# Mutating an antibody against an AraC-family regulator

The target was an AraC-family transcriptional regulator from Alphaproteobacteria, possibly a single domain of it.

Target sequence: MGTVCEAIYADPADPRGSEAWGAELGMSGRTLARRFEAELGMSFRSWRRRLRLFKAIELLGGGMDVTQTAMELGYGSSSAFIYAFRTDMGCGPQTYMRGRMMSLVTR

Starting antibody Fv, numbered sequentially along each chain: VH: EVQLVESGGGLVQPGGSLRLSCATSGYTDDDYTTHWMRQAPGKGLEWVAGIWDLIGIISYADSVKGRFTISVDKSKNTLYLQMNSLRAEDTAVYYCARLEALVERDIITETEVWGQGTLVTVSS VL: DIQMTQSPSSLSASVGDRVTITCRASQDIDKFLNWYQQKPGKAPKLLIYYASNLASGVPSRFSGSGSGTDYTLTISSLQPEDFATYYCQQAESREYTFGAGTKVEIK

All structures here were computed, and every gain, loss or lack of change is a prediction rather than a measurement.

## 1. L:Y50H

L:Y50H, in CDR-L2, was predicted to be harmless (L: and H: mark the antibody's light and heavy chains; target residues have no prefix). The tyrosine had rested against I82, whereas histidine lay against neighbouring Y83. One ring apparently served this helix about as well as the other. The starting design remained the baseline.

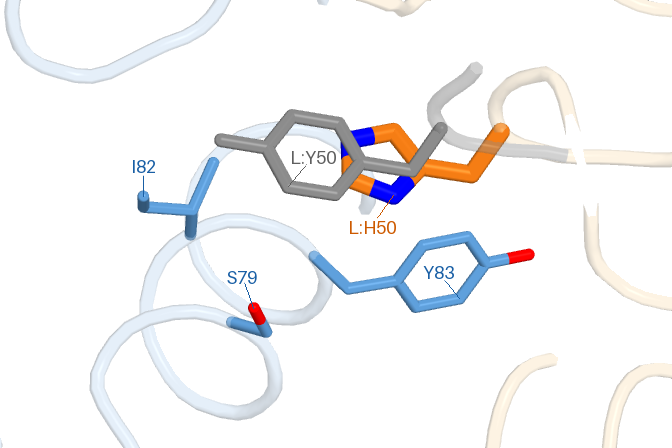
L:Y50H near S79, I82 and Y83, with the old side chain gray, the new one orange and target residues blue. Only one of the repeated predictions is pictured each time, with dashes for its possible hydrogen bonds; the discussion ignores those that don't recur across predictions.

## 2. L:S93F

The prediction for L:S93F, in CDR-L3, was also neutral. Serine had only grazed G90 and C91. Phenylalanine reached T95, while L:E92 and L:Y96 gained hydrogen bonds to the backbone of G92 and G90, respectively. The extra contacts brought no net benefit, and the mutation was not kept.

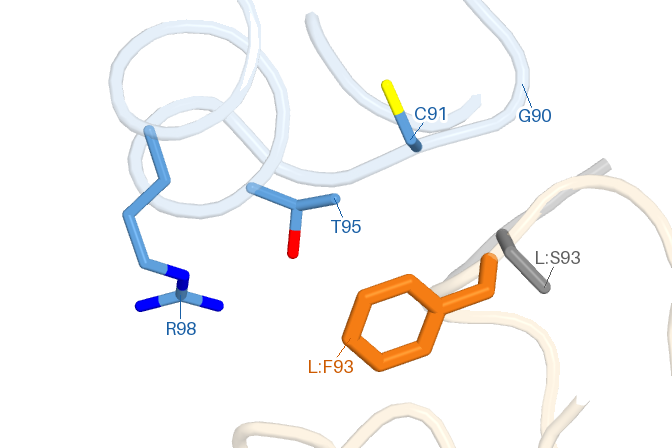
L:S93F with G90, C91, T95 and R98.

## 3. L:F32T

L:F32T, in CDR-L1, was predicted to be harmful and was dropped. Phenylalanine had nestled against I82, R86 and G92. The mutant could not be placed reliably on the target, so its contacts were unknown. Threonine, short and partly polar, may have been unable to cover that patch.

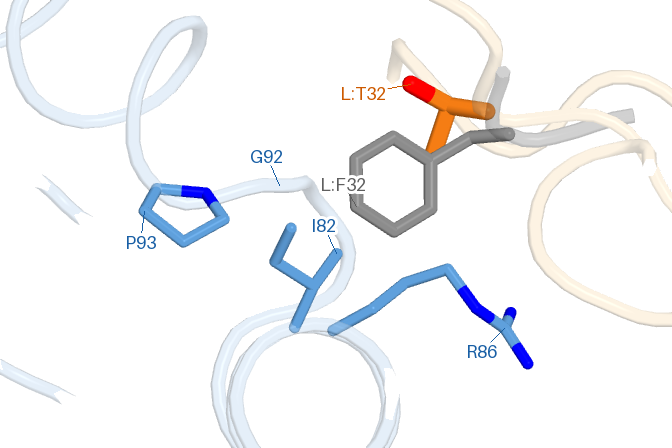
L:F32T with I82, R86, G92 and P93.

## 4. H:L99E

H:L99E, in CDR-H3, came out as helpful in the prediction. Leucine had made no consistent contact, but glutamate formed a salt bridge with R86. Giving this arginine an oppositely charged partner probably explained the gain, which came despite the loss of the bridge between H:D31 and R49. This mutant became the baseline.

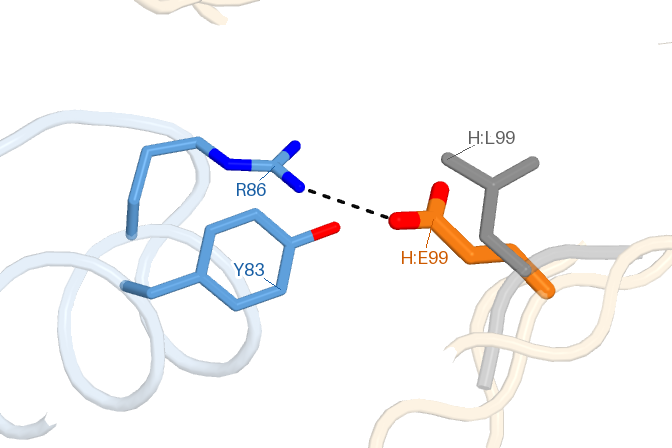
H:L99E with Y83 and R86.

## 5. L:R94S

Making L:R94S in CDR-L3 was predicted to be harmless. Arginine's hydrogen bond to the M89 backbone disappeared, but serine still lay against G90 and kept the backbone-to-backbone bond with it. Polar contacts of the heavy chain also rearranged. The long side chain seemed dispensable, though the baseline retained it.

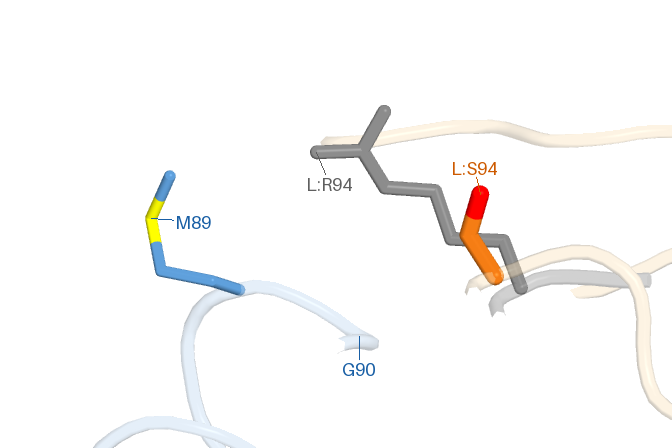
L:R94S with M89 and G90.

## 6. H:L102W

For H:L102W, in CDR-H3, no real change was predicted. Tryptophan leaned on R45 as leucine had, and H:D30 picked up hydrogen bonds to S43 and S46. The site evidently had room for a large ring without rewarding it, so the baseline stood.

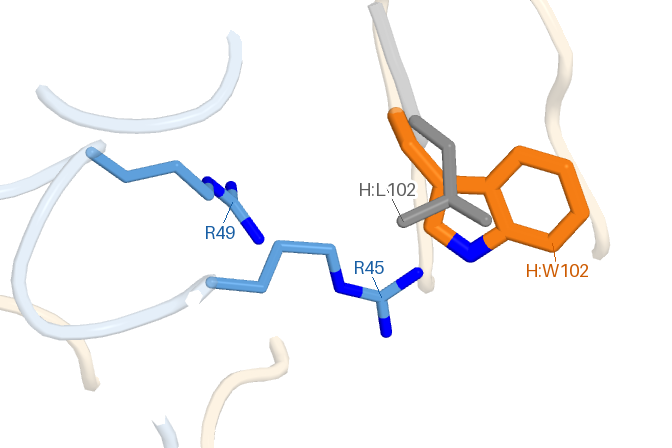
H:L102W with R45 and R49.

## 7. H:L102R

At the same position, H:L102R was predicted to be helpful and was carried forward. Arginine preserved the contact with R45, although it brought two positive charges close together. Arginines can stack their flat ends, which may have made this tolerable. Elsewhere, H:D31 regained its salt bridge with R49 and L:E92 made a backbone bond with G92. Those shifts may have contributed, since the local contact alone did not explain the gain.

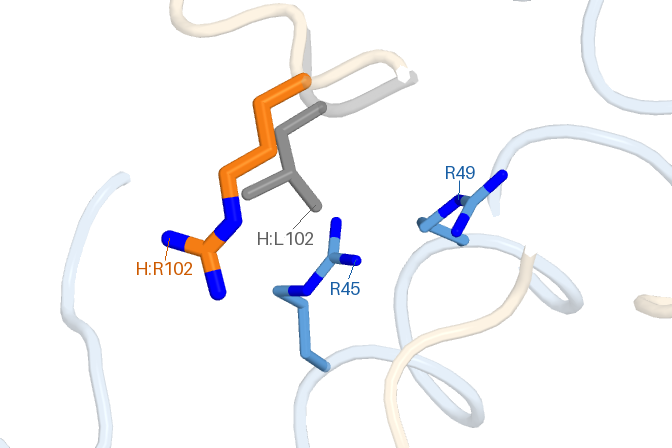
H:L102R with R45 and R49.

## 8. H:L54F

A harmful effect was predicted for H:L54F, in CDR-H2. Leucine had fitted among S46, R49, R50 and D88. Phenylalanine exchanged S46 for L53 and made a backbone hydrogen bond to R50, but H:I55 lost L53 and H:I57 lost M89. The ring probably crowded its neighbours out of their hydrophobic contacts. Leucine stayed.

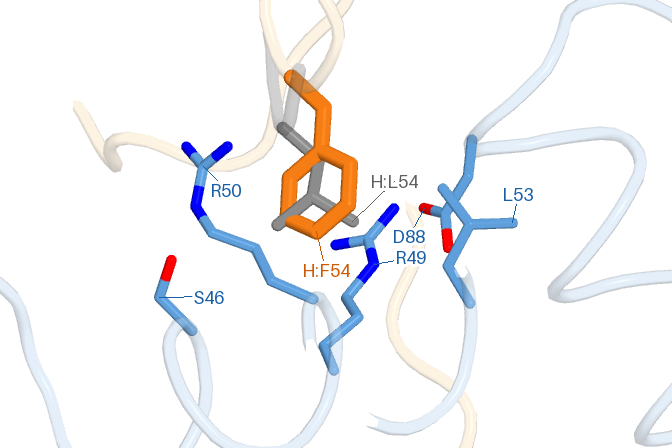
H:L54F with S46, R49, R50, L53 and D88.

## 9. L:D30I

L:D30I, in CDR-L1, was predicted to be harmless. Aspartate had merely brushed I82, and isoleucine found no lasting partner. A hydrophobic side chain presumably offered little where it could not settle against the target, and it was not adopted.

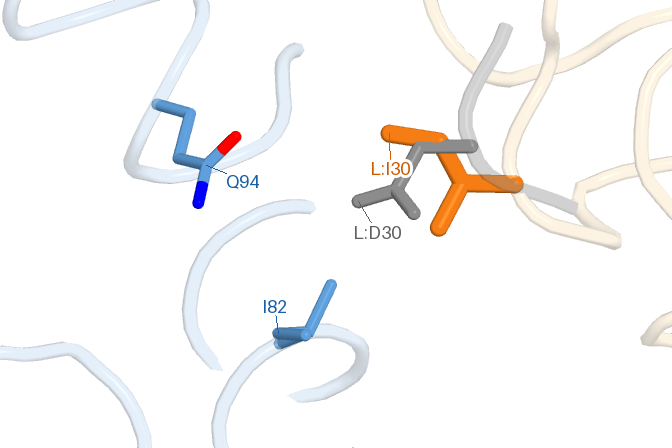
L:D30I with I82 and Q94.

## 10. H:L54W

H:L54W, in CDR-H2, was predicted to be harmful. Tryptophan touched R50 and L53 but gave up leucine's contacts with S46, R49 and D88. H:I55 again lost L53, and a new salt bridge from H:E104 to R45 did not compensate. Both aromatic replacements thus suggested a site too tight for a ring, and the baseline was unchanged.

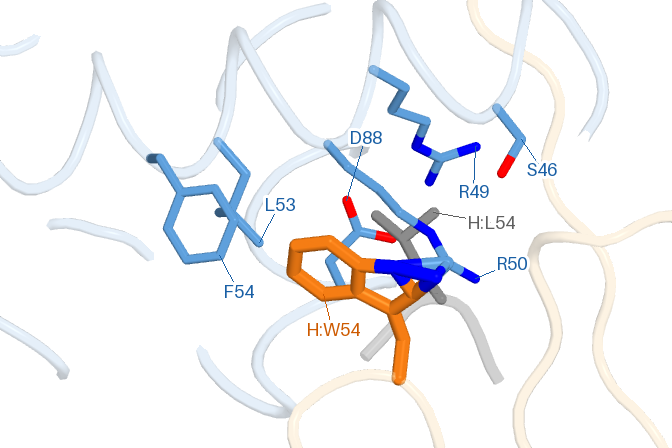
H:L54W with S46, R49, R50, L53, F54 and D88.

## 11. H:I108L

H:I108L, in CDR-H3, was predicted to be very harmful and was discarded. Isoleucine had contacted both A80 and Y83, while leucine held only A80. The effects spread: H:D31 switched its salt bridge from R49 to R50, and H:L54 left S46 and R49 for L53. Because these side chains are isomers, shape was the likely cause. Branching next to the backbone may have held the loop against Y83.

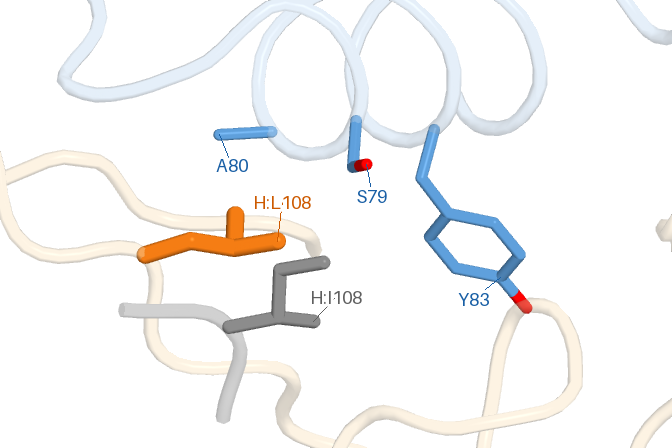
H:I108L with S79, A80 and Y83.

## 12. L:S93K

L:S93K, in CDR-L3, was predicted to be helpful, and it joined the baseline. Where serine had skimmed G90 and C91, lysine extended to T95. L:Y96 gained a hydrogen bond to the G90 backbone as L:R94 lost its own, and H:W52 picked up D88. Phenylalanine had also reached T95, without benefit, on an earlier baseline. Lysine's flexibility or charge may have suited the site better, but the contacts did not settle why.

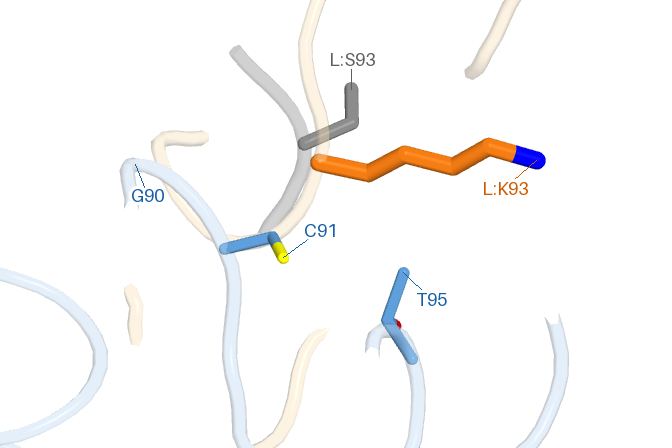
L:S93K with G90, C91 and T95.

## 13. H:W52S

The CDR-H2 mutation H:W52S was harmful by prediction and was not kept. Tryptophan had covered D88 and G90, where a helix ran into a loop. Serine instead hydrogen-bonded to the D88 backbone, and other backbone bonds appeared, but L:Y49 lost Y83 and L:Y50 lost S79. The new polar contacts apparently could not replace a broad aromatic surface.

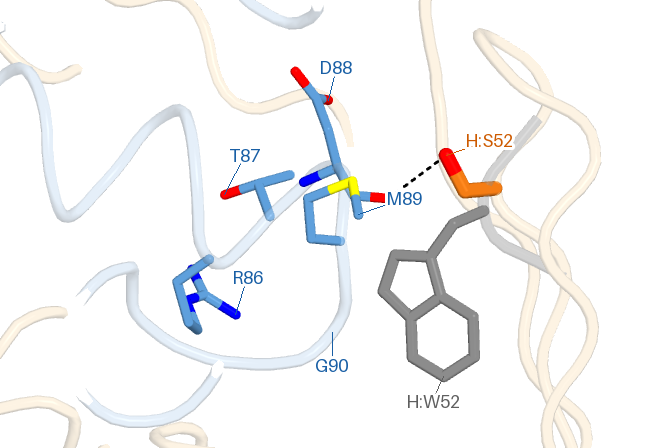
H:W52S with R86, T87, D88, M89 and G90.

## 14. H:I57V

With H:I57V, also in CDR-H2, the prediction was strongly harmful. Isoleucine had rested on M89, whereas valine, one carbon shorter, made no stable contact. H:W52 also lost D88, H:L54 lost S46 and H:I55 lost L53. The M89 contact may therefore have helped seat the whole loop. The baseline kept isoleucine.

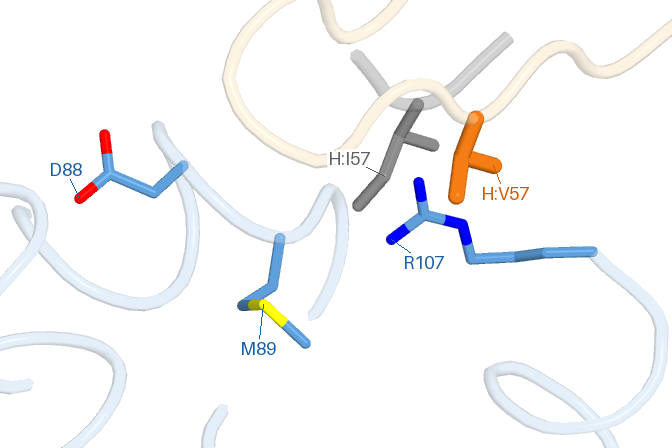
H:I57V with D88, M89 and R107.

## 15. H:R105K

H:R105K, in CDR-H3, was predicted to make no difference. Both residues formed the same backbone-to-backbone hydrogen bond with G76, which probably explained the tolerance for another long, positive side chain. H:A101 lost its backbone bond to R49 at no evident cost. Arginine was retained.

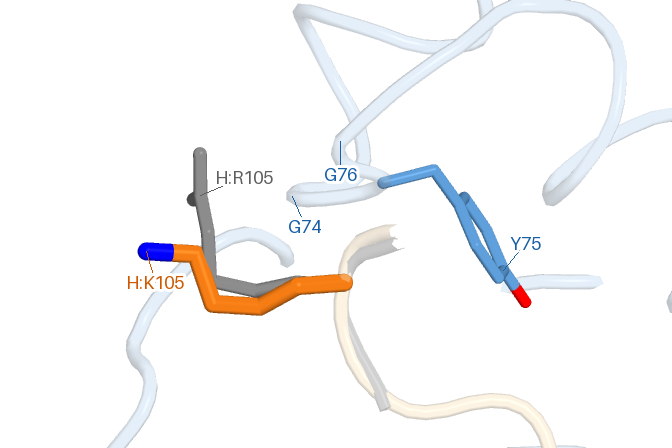
H:R105K with G74, Y75 and G76.

## 16. L:F32L

A helpful effect was predicted for L:F32L, in CDR-L1, making this mutant the new baseline. Phenylalanine had by then been touching I82, Y83 and R86, and leucine kept I82 and R86. L:D28 and L:D30 now reached Q94, and L:Y50 hydrogen-bonded to S79, although H:I55 lost M89. Leucine perhaps supplied the hydrophobic cover that threonine had lacked, while letting the light chain settle closer than the ring had allowed.

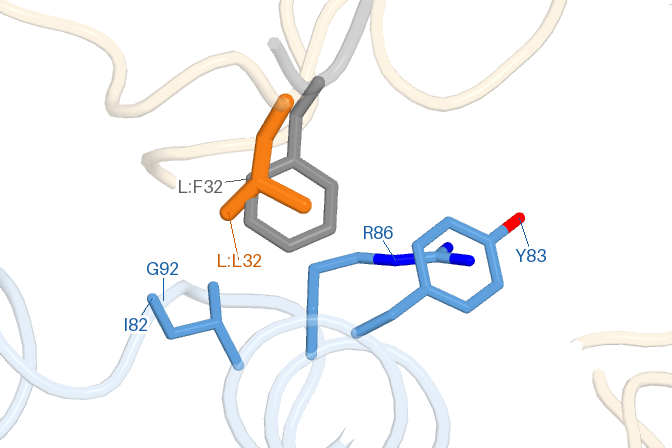
L:F32L with I82, Y83, R86 and G92.

## 17. L:A91W

L:A91W, in CDR-L3, was predicted to be severely harmful and was dropped. Alanine had sat in light contact with R86 and the G90–G92 loop. The mutant yielded no trustworthy binding arrangement, so the cause was uncertain, but tryptophan was probably too large for the gap. Sparse contact did not necessarily mean spare room.

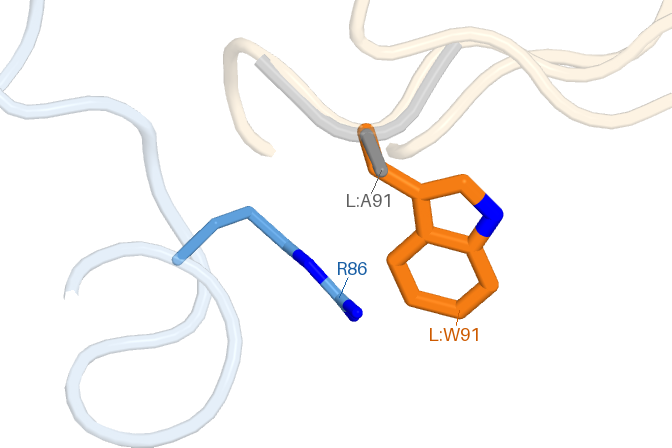
L:A91W, laid onto the baseline's pose, with R86.

## 18. L:E92D

The prediction rated L:E92D, in CDR-L3, as harmless. Glutamate had hydrogen-bonded to G92, Q94 and T95. The shorter aspartate kept bonds to G92 and T95 but lost Q94, as did L:D28 and L:D30, while H:I108 gained A80. This suggested that the Q94 contacts were optional. The baseline kept glutamate.

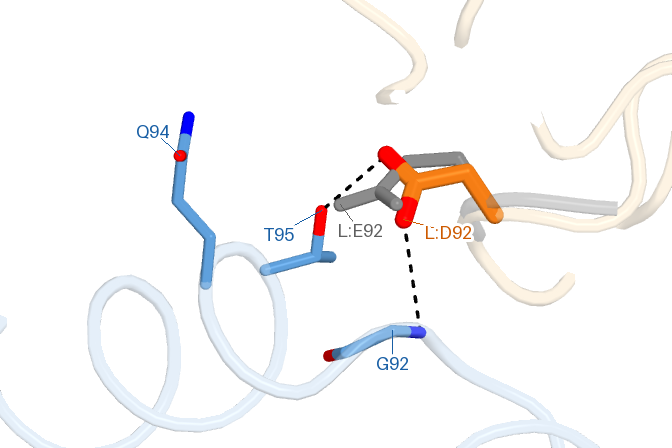
L:E92D with G92, Q94 and T95.

## What the predictions favored for this target

The best design was H:L99E + H:L102R + L:S93K + L:F32L. It was predicted to be far better than the start, with a confidently modelled interface.

Final sequence: VH: EVQLVESGGGLVQPGGSLRLSCATSGYTDDDYTTHWMRQAPGKGLEWVAGIWDLIGIISYADSVKGRFTISVDKSKNTLYLQMNSLRAEDTAVYYCAREEARVERDIITETEVWGQGTLVTVSS VL: DIQMTQSPSSLSASVGDRVTITCRASQDIDKLLNWYQQKPGKAPKLLIYYASNLASGVPSRFSGSGSGTDYTLTISSLQPEDFATYYCQQAEKREYTFGAGTKVEIK

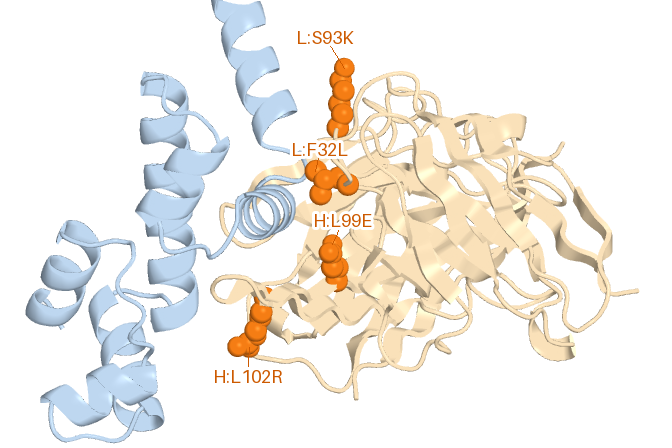
The final complex, with the target pale blue, the antibody pale orange and the side chains that differ from the start as orange spheres.

The predictions favored well-fitted hydrophobic side chains along the target's helices: isoleucine at H:108 against Y83, isoleucine at H:57 against M89, leucine at H:54 among S46, R49, R50 and D88, and leucine at L:32 over I82 and R86. They also favored tryptophan's broad face at H:52, across D88 to G90.

Among charged residues, they favored glutamate at H:99 to pair with R86, lysine at L:93 beside T95 and, less intuitively, arginine at H:102 against R45. In the final model, H:D30 and H:E104 also paired with R45 and R48, and H:V103 lay against Y75, A80 and A84, though these positions were never mutated. Hydrogen bonds to the target's backbone held the loops at G76 and G90–G92, and the substitutions tried at H:105, L:92 and L:94 were tolerated there.

The changes to avoid, by these predictions, were large rings at H:54 or L:91, small polar residues at H:52 or L:32, and even the seemingly conservative replacements for isoleucine at H:57 and H:108.